The target was a DUF5666 domain-containing protein from unclassified Acidobacteriota, possibly a single domain of it: MKSTISLTITTLFFGMTLFAHHSIVGTYDYNKHVTLDGKIVQVSLRNPHSFVQVEVADANGVVQRWSMEWGSAAVLVNQGVDRNSFKIGDQVQVTGNPARSGDTRARLETIRRPSDGLSWGGKPGQTVD

The starting binder was a 122-residue nanobody: QVQLVESGGGSVQPGGSLRLSCVVSGYTSNNYYVGWFRQVPGKGLEWVSGIFPLEGKTYYADSVKGRFTISQDNAKNTVYLQMNSLKPEDTAMYYCAARQLEPYMLGGLQYWGKGTQVTVSS

Folding the sequences together gives this model.
Amino acid sequence: MKSTISLTITTLFFGMTLFAHHSIVGTYDYNKHVTLDGKIVQVSLRNPHSFVQVEVADANGVVQRWSMEWGSAAVLVNQGVDRNSFKIGDQVQVTGNPARSGDTRARLETIRRPSDGLSWGGKPGQTVD
Amino acid sequence: QVQLVESGGGSVQPGGSLRLSCVVSGYTSNNYYVGWFRQVPGKGLEWVSGIFPLEGKTYYADSVKGRFTISQDNAKNTVYLQMNSLKPEDTAMYYCAARQLEPYMLGGLQYWGKGTQVTVSS
Repeated sequence: MKSTISLTITTLFFGMTLFAHHSIVGTYDYNKHVTLDGKIVQVSLRNPHSFVQVEVADANGVVQRWSMEWGSAAVLVNQGVDRNSFKIGDQVQVTGNPARSGDTRARLETIRRPSDGLSWGGKPGQTVD
Repeated sequence: QVQLVESGGGSVQPGGSLRLSCVVSGYTSNNYYVGWFRQVPGKGLEWVSGIFPLEGKTYYADSVKGRFTISQDNAKNTVYLQMNSLKPEDTAMYYCAARQLEPYMLGGLQYWGKGTQVTVSS
């Protein structure tokens, strides 16, 4: 029960602690990176967040669906992304920061289509948005 | 200022091997994409293979998987395409093409080589 007493001591830092806690304990682990090869099965360009769903075969050949969280549609349009950029059926490499939960979700860092070189994103490890 | 120079083309019998080279100059970093493409007269351009030299990740069209291997020598700024078990349908002009991967900019291929001819015939 020492944590309940300590919790009351930290209430004066409530705004900073909660803000920092949300930044640190966010959905995605920004210290980790995954690189996935797969086929696009869904693209959703929306505000405040866009998503790309990619089917990825694991080492046993079992297909898993990864949800790659992208930026807002408004920001992506300014970067040249539209509904015809990456399409369902495209074979792509995606990189991102995986979910802390271990679910097949990641914050998208890069998306690249090798078949024609179409690419979006930053250097590995850079945060987008 | 970016230039791509292919070499290593030639004539070979079916089942033979060739290694193509693509020397990439003018980029200031290795954060770029290099793809091999081929064109048969009277047909469109076909993607063959690609590599991201910084990450070392490689990609192949289904038609060449298991026969072709793309690789790199970053010290020489060179990308190779090892072509084994060549078939008459692999006869084409082979081009390398590249793109610098820039933050938050959507884009495709920026520079192309002049090509090197590969001929597979008995």

The site comprised target residues R112 to Q126, strand residues T35, D37 and Q93, and a patch around Q79 and F86. Numbering is sequential along each chain rather than by antibody convention. Initially, binder Y33 (CDR1), W47 (framework) and Y59 (CDR2) surrounded target P114, while CDR3 reached target Q79 and G121. All structures and changes in binding were computed, and none was confirmed experimentally.

Step 1 introduced F52I, Y59L and G107D, and predicted affinity was much lower than at the start. Binder F52 had rested against target R112, Y59 had hydrogen-bonded to target D37 and Q93, and G107 had grazed target L118. Leucine cannot supply those hydrogen bonds, but the variant could not be placed reliably, leaving the cause uncertain.

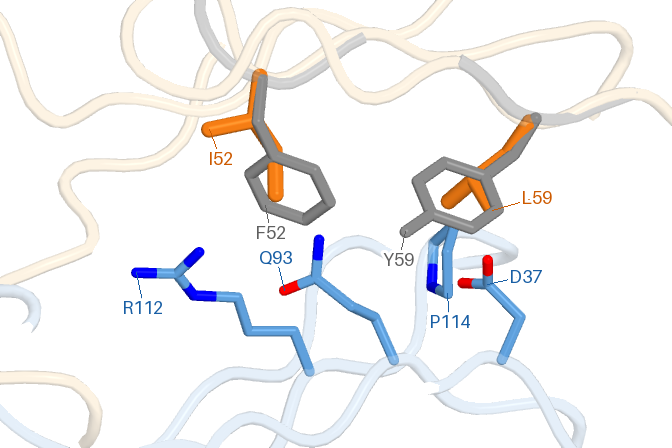
Y59L and F52I are overlaid on the earlier pose near target D37, Q93, R112 and P114, with old side chains gray, new ones orange and target residues blue. The close-ups each come from a single predicted structure, whose polar contacts are dashed; only those that persist from model to model count as bonds in the text.

Step 2, F52L with Y104W, was predicted to weaken binding greatly. It removed the ring beside target R112 and enlarged the one against target Q79 and V128. No dependable pose emerged to show which mutation mattered.

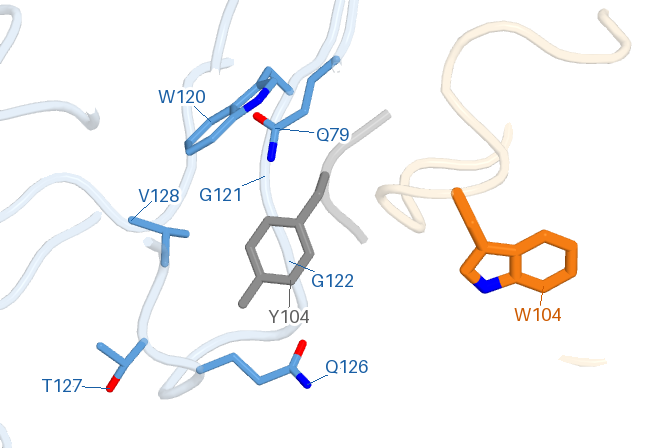
Y104W is overlaid on the earlier pose near target Q79, W120 and V128.

In step 3, Y33V, P103T and L106D sharply decreased predicted affinity. Binder Y33 had hydrogen-bonded to the target P114 backbone, and L106 had nestled against target G80, V81, F86 and L118, whereas P103 made only glancing contact. The new geometry was uncertain, but losing the tyrosine and bringing a charge to a hydrophobic patch were both plausible costs.

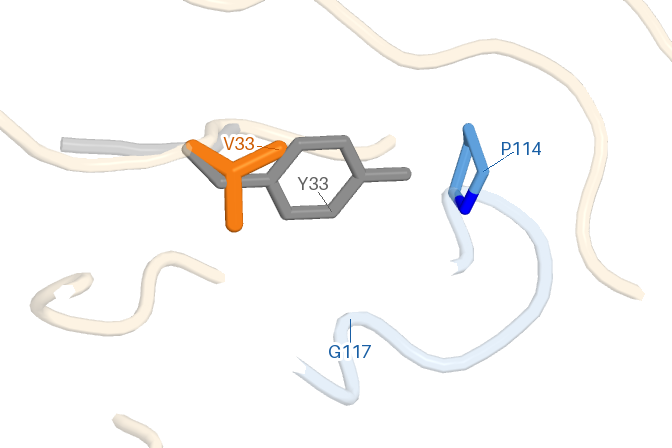
Y33V is overlaid on the earlier pose beside target P114 and G117.

Step 4 paired E55Y with L109I and was predicted to strengthen binding. Binder position 55 exchanged a salt bridge with target R112 for light contact with target T35, Q93, T95 and R112. Position 109 eased away from target D116, which binder framework residue F37 now met as the pose shifted. The gain may have come from this repositioning, since neither new side chain made close contact. The variant became the running best.

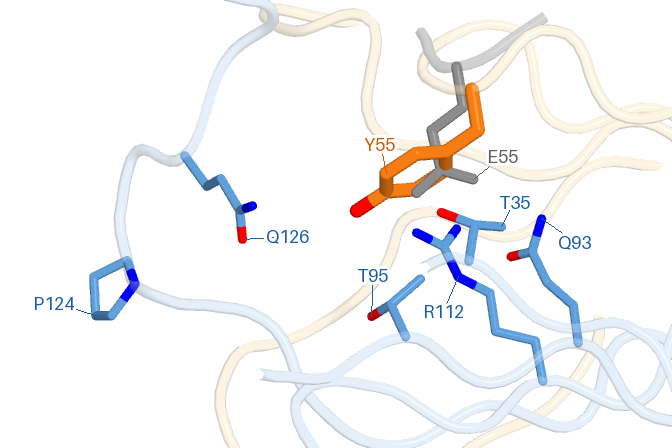
E55Y is shown with target T35, Q93, T95 and R112.

Step 5 combined L54T, P103Y and G107Y, which were predicted to be highly damaging. Binder position 54 remained outside the interface, and Y103 lay along target G122 to P124. However, position 107 lost its backbone hydrogen bond to target S119, as did L106 to target Q79. Binder F37 and F52 also lost contacts, although R99 gained a bond to target G117. A bulky replacement for glycine may have pushed the backbones apart.

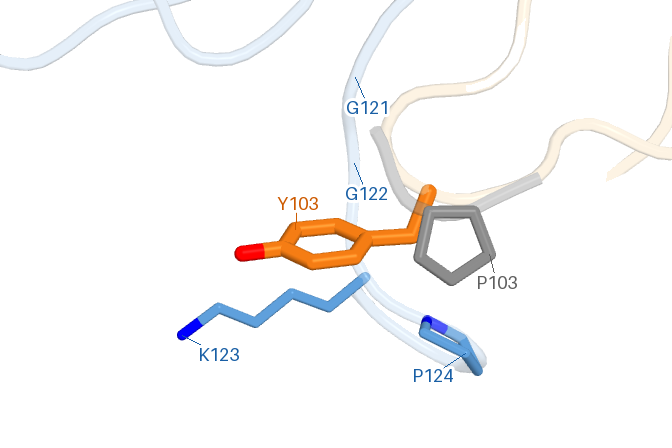
P103Y is shown with target G121 to P124.

With L101K, Y104F and G107R in step 6, predicted affinity was far lower. Binder L101 had leaned on target R112, and Y104 on target Q79 and W120. No reliable complex was obtained, but repulsion between lysine and target R112, or crowding at binder position 107, could have contributed.

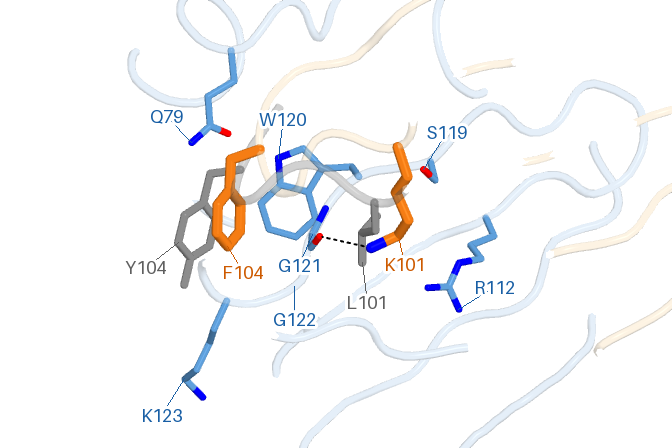
L101K and Y104F are shown with target Q79, R112 and S119 to K123.

The mutations of step 7, K57H, Y59V and R99T, were predicted to destabilize the complex severely. Binder K57 and R99 had only brushed the target, whereas Y59 had hydrogen-bonded to target D37 and contacted target P114. Its replacement by a small, nonpolar valine was the likeliest cause, though the new contacts were unresolved.

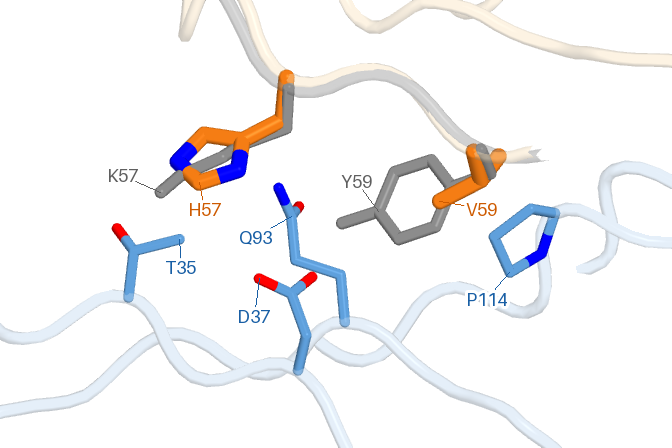
K57H and Y59V are overlaid on the earlier pose near target T35, D37, Q93 and P114.

Step 8 introduced F52Y, Y55D and K57Y, and predicted affinity increased. Binder Y52 kept a ring against target R112, D55 restored the salt bridge to that arginine, and Y57 settled onto target T35. Charge pairing and added packing probably helped, although their shares could not be separated. All three were carried forward.

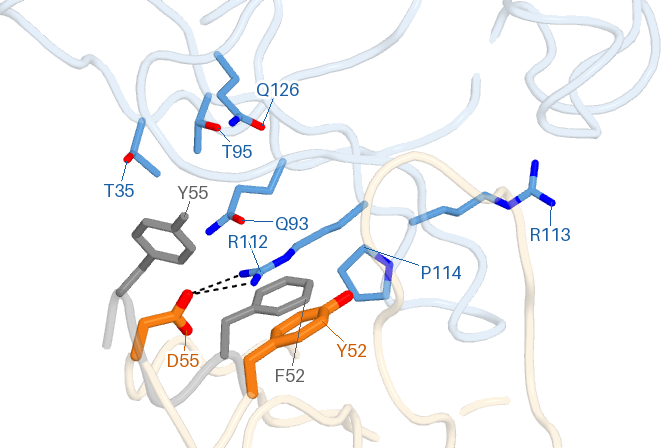
F52Y and Y55D are shown with target Q93, R112 and P114.

In step 9, R99N, Q100R and Q110E were predicted to weaken binding markedly. Of the residues replaced, only R99 had made a steady contact, a hydrogen bond to target S119. Asparagine may be too short to keep it, but the variant's placement was too uncertain to tell.

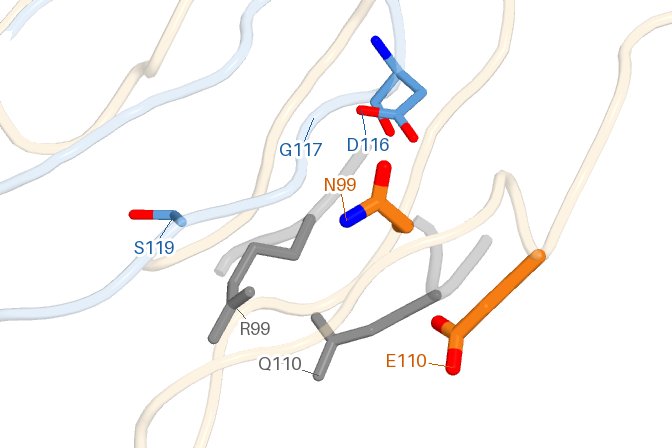
R99N and Q110E are shown with target D116, G117 and S119.

Step 10 combined P53V, R99N and Q110E, and predicted affinity decreased steeply. Binder P53 had made no lasting target contact, and again no trustworthy pose was found. The similarity to step 9 implicated the shared pair, R99N and Q110E, without distinguishing them.

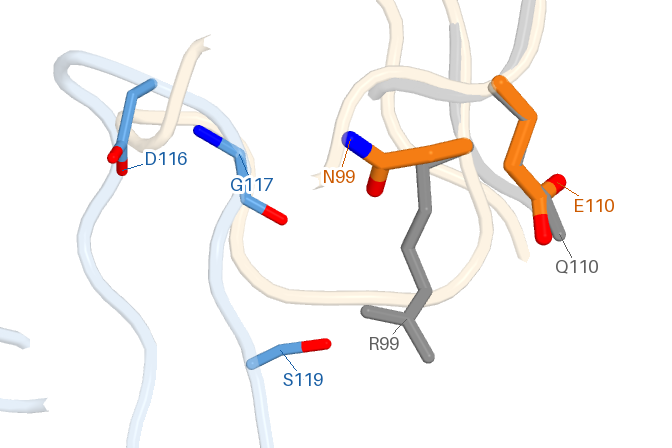
R99N and Q110E are overlaid on the earlier pose near target D116, G117 and S119.

Y52E, Y59F and Y104N, in step 11, were predicted to be severely damaging. They removed the ring beside target R112, the hydroxyl suited to target D37 and Q93, and the ring against target W120 and V128, respectively. Any of these losses could have mattered, and the resulting interface was undefined.

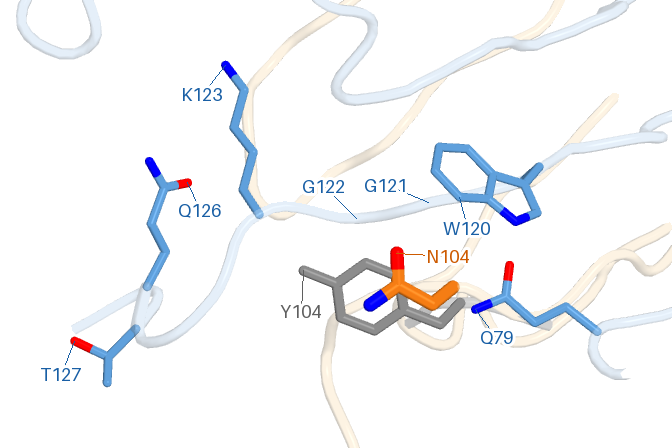
Y104N is shown with target Q79, W120 to K123, Q126 and T127.

Step 12, comprising P53V, P103Y and M105R, was predicted to stabilize the complex. Where binder P103 had only skimmed the target, Y103 lay against target G122, K123 and P124. Binder V53 made no steady contact, and R105 touched target Q79 more lightly than methionine had. The broad tyrosine ring was a plausible, unisolated source of the gain, and its presence here pointed further toward G107Y as the problem in step 5. This variant became the running best.

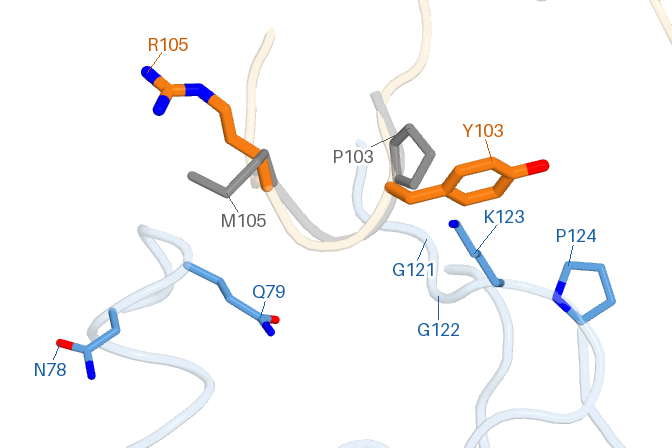
P103Y and M105R are shown with target N78, Q79 and G121 to P124.

After Y33F and L101R in step 13, predicted affinity was much lower. Lacking a hydroxyl, binder F33 lost the hydrogen bond to target P114. Binder R101 bonded to the target G121 backbone but brought its positive charge close to target R112. The pose shifted, separating binder Y57 and Y59 from target T35 and D37. Either mutation could have prompted this.

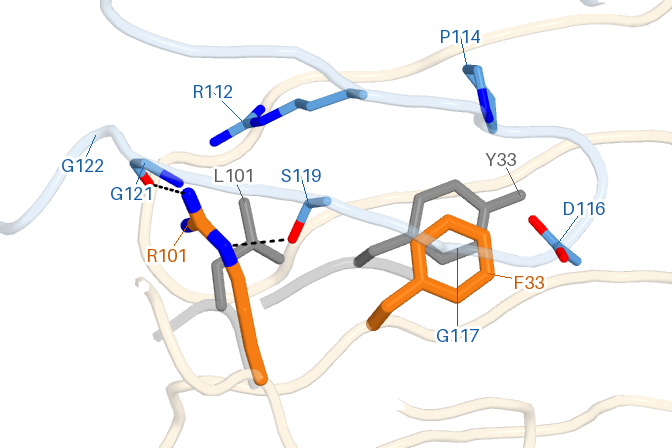
Y33F and L101R are shown with target R112, P114, G117 and G121.

Step 14 introduced D55E, Y57F and Y104W, which were predicted to be tolerated, with little net change. Binder E55 kept the salt bridge to target R112, and F57 contacted target T35 and Q93. Binder W104 retained the backbone bond to target G121 but traded hydrogen bonds to target K123 and Q126 for broader packing, including target W120 and V128. This tolerance suggested that F52L was the costlier mutation in step 2, albeit in a different background. The running best was unchanged.

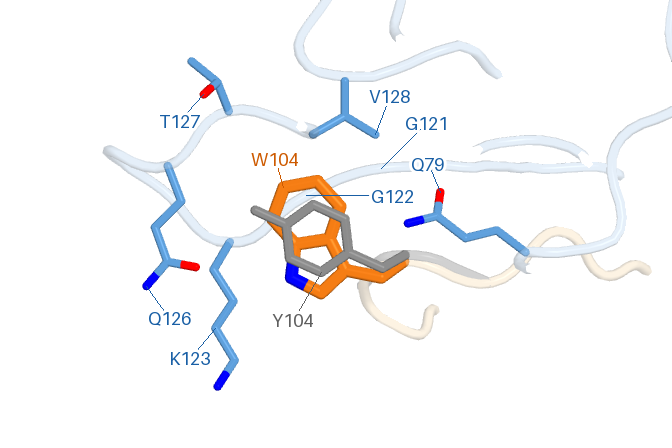
Y104W is shown with target Q79, G121 to K123 and Q126 to V128.

In step 15, N31K, Y33L and L106A were predicted to destabilize the complex greatly. Binder N31 had lain near target R112, where lysine might be repelled. Leucine could not reproduce the Y33 hydrogen bond, and alanine would cover less of the patch around target V81, F86 and L118. Without a credible pose, these explanations remained tentative.

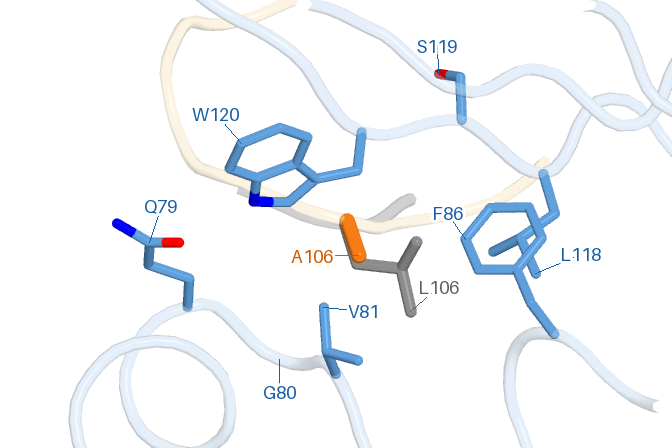
L106A is shown with target Q79, G80, V81, F86 and L118.

The best design overall came from step 12, carried F52Y, P53V, E55D, K57Y, P103Y, M105R and L109I, and had far higher predicted affinity than the start: QVQLVESGGGSVQPGGSLRLSCVVSGYTSNNYYVGWFRQVPGKGLEWVSGIYVLDGYTYYADSVKGRFTISQDNAKNTVYLQMNSLKPEDTAMYYCAARQLEYYRLGGIQYWGKGTQVTVSS

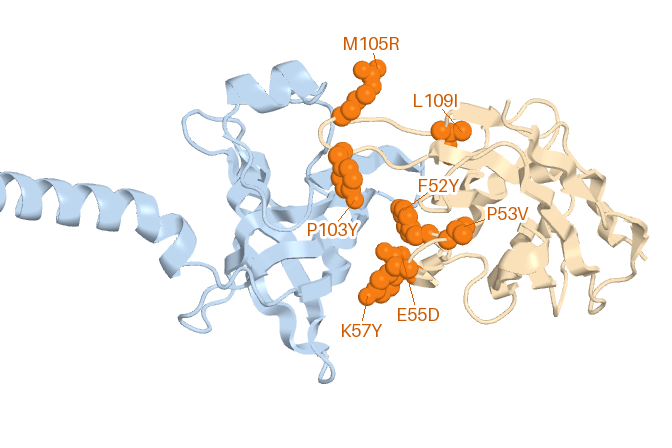
The final complex is shown with the target pale blue, the binder pale orange and side chains differing from the start as orange spheres.

The predictions favored a binder that enclosed target P114 with Y33, W47 and Y59, keeping both tyrosine hydroxyls for hydrogen bonds. Target R112 was best accommodated by an aromatic residue at binder position 52 and an acid at 55, although the acid was dispensable, while a ring at 57 covered target T35. In CDR3, they favored R99 beside target S119, aromatic residues at 103 and 104, leucine at 106 for the hydrophobic patch, and glycine at 107 for close backbone pairing. Because mutations were always combined, the changes to avoid were inferred: losing the rings at binder positions 33, 52 or 59, placing positive charge at 101, shortening 99, shrinking or charging 106, and adding a side chain at 107.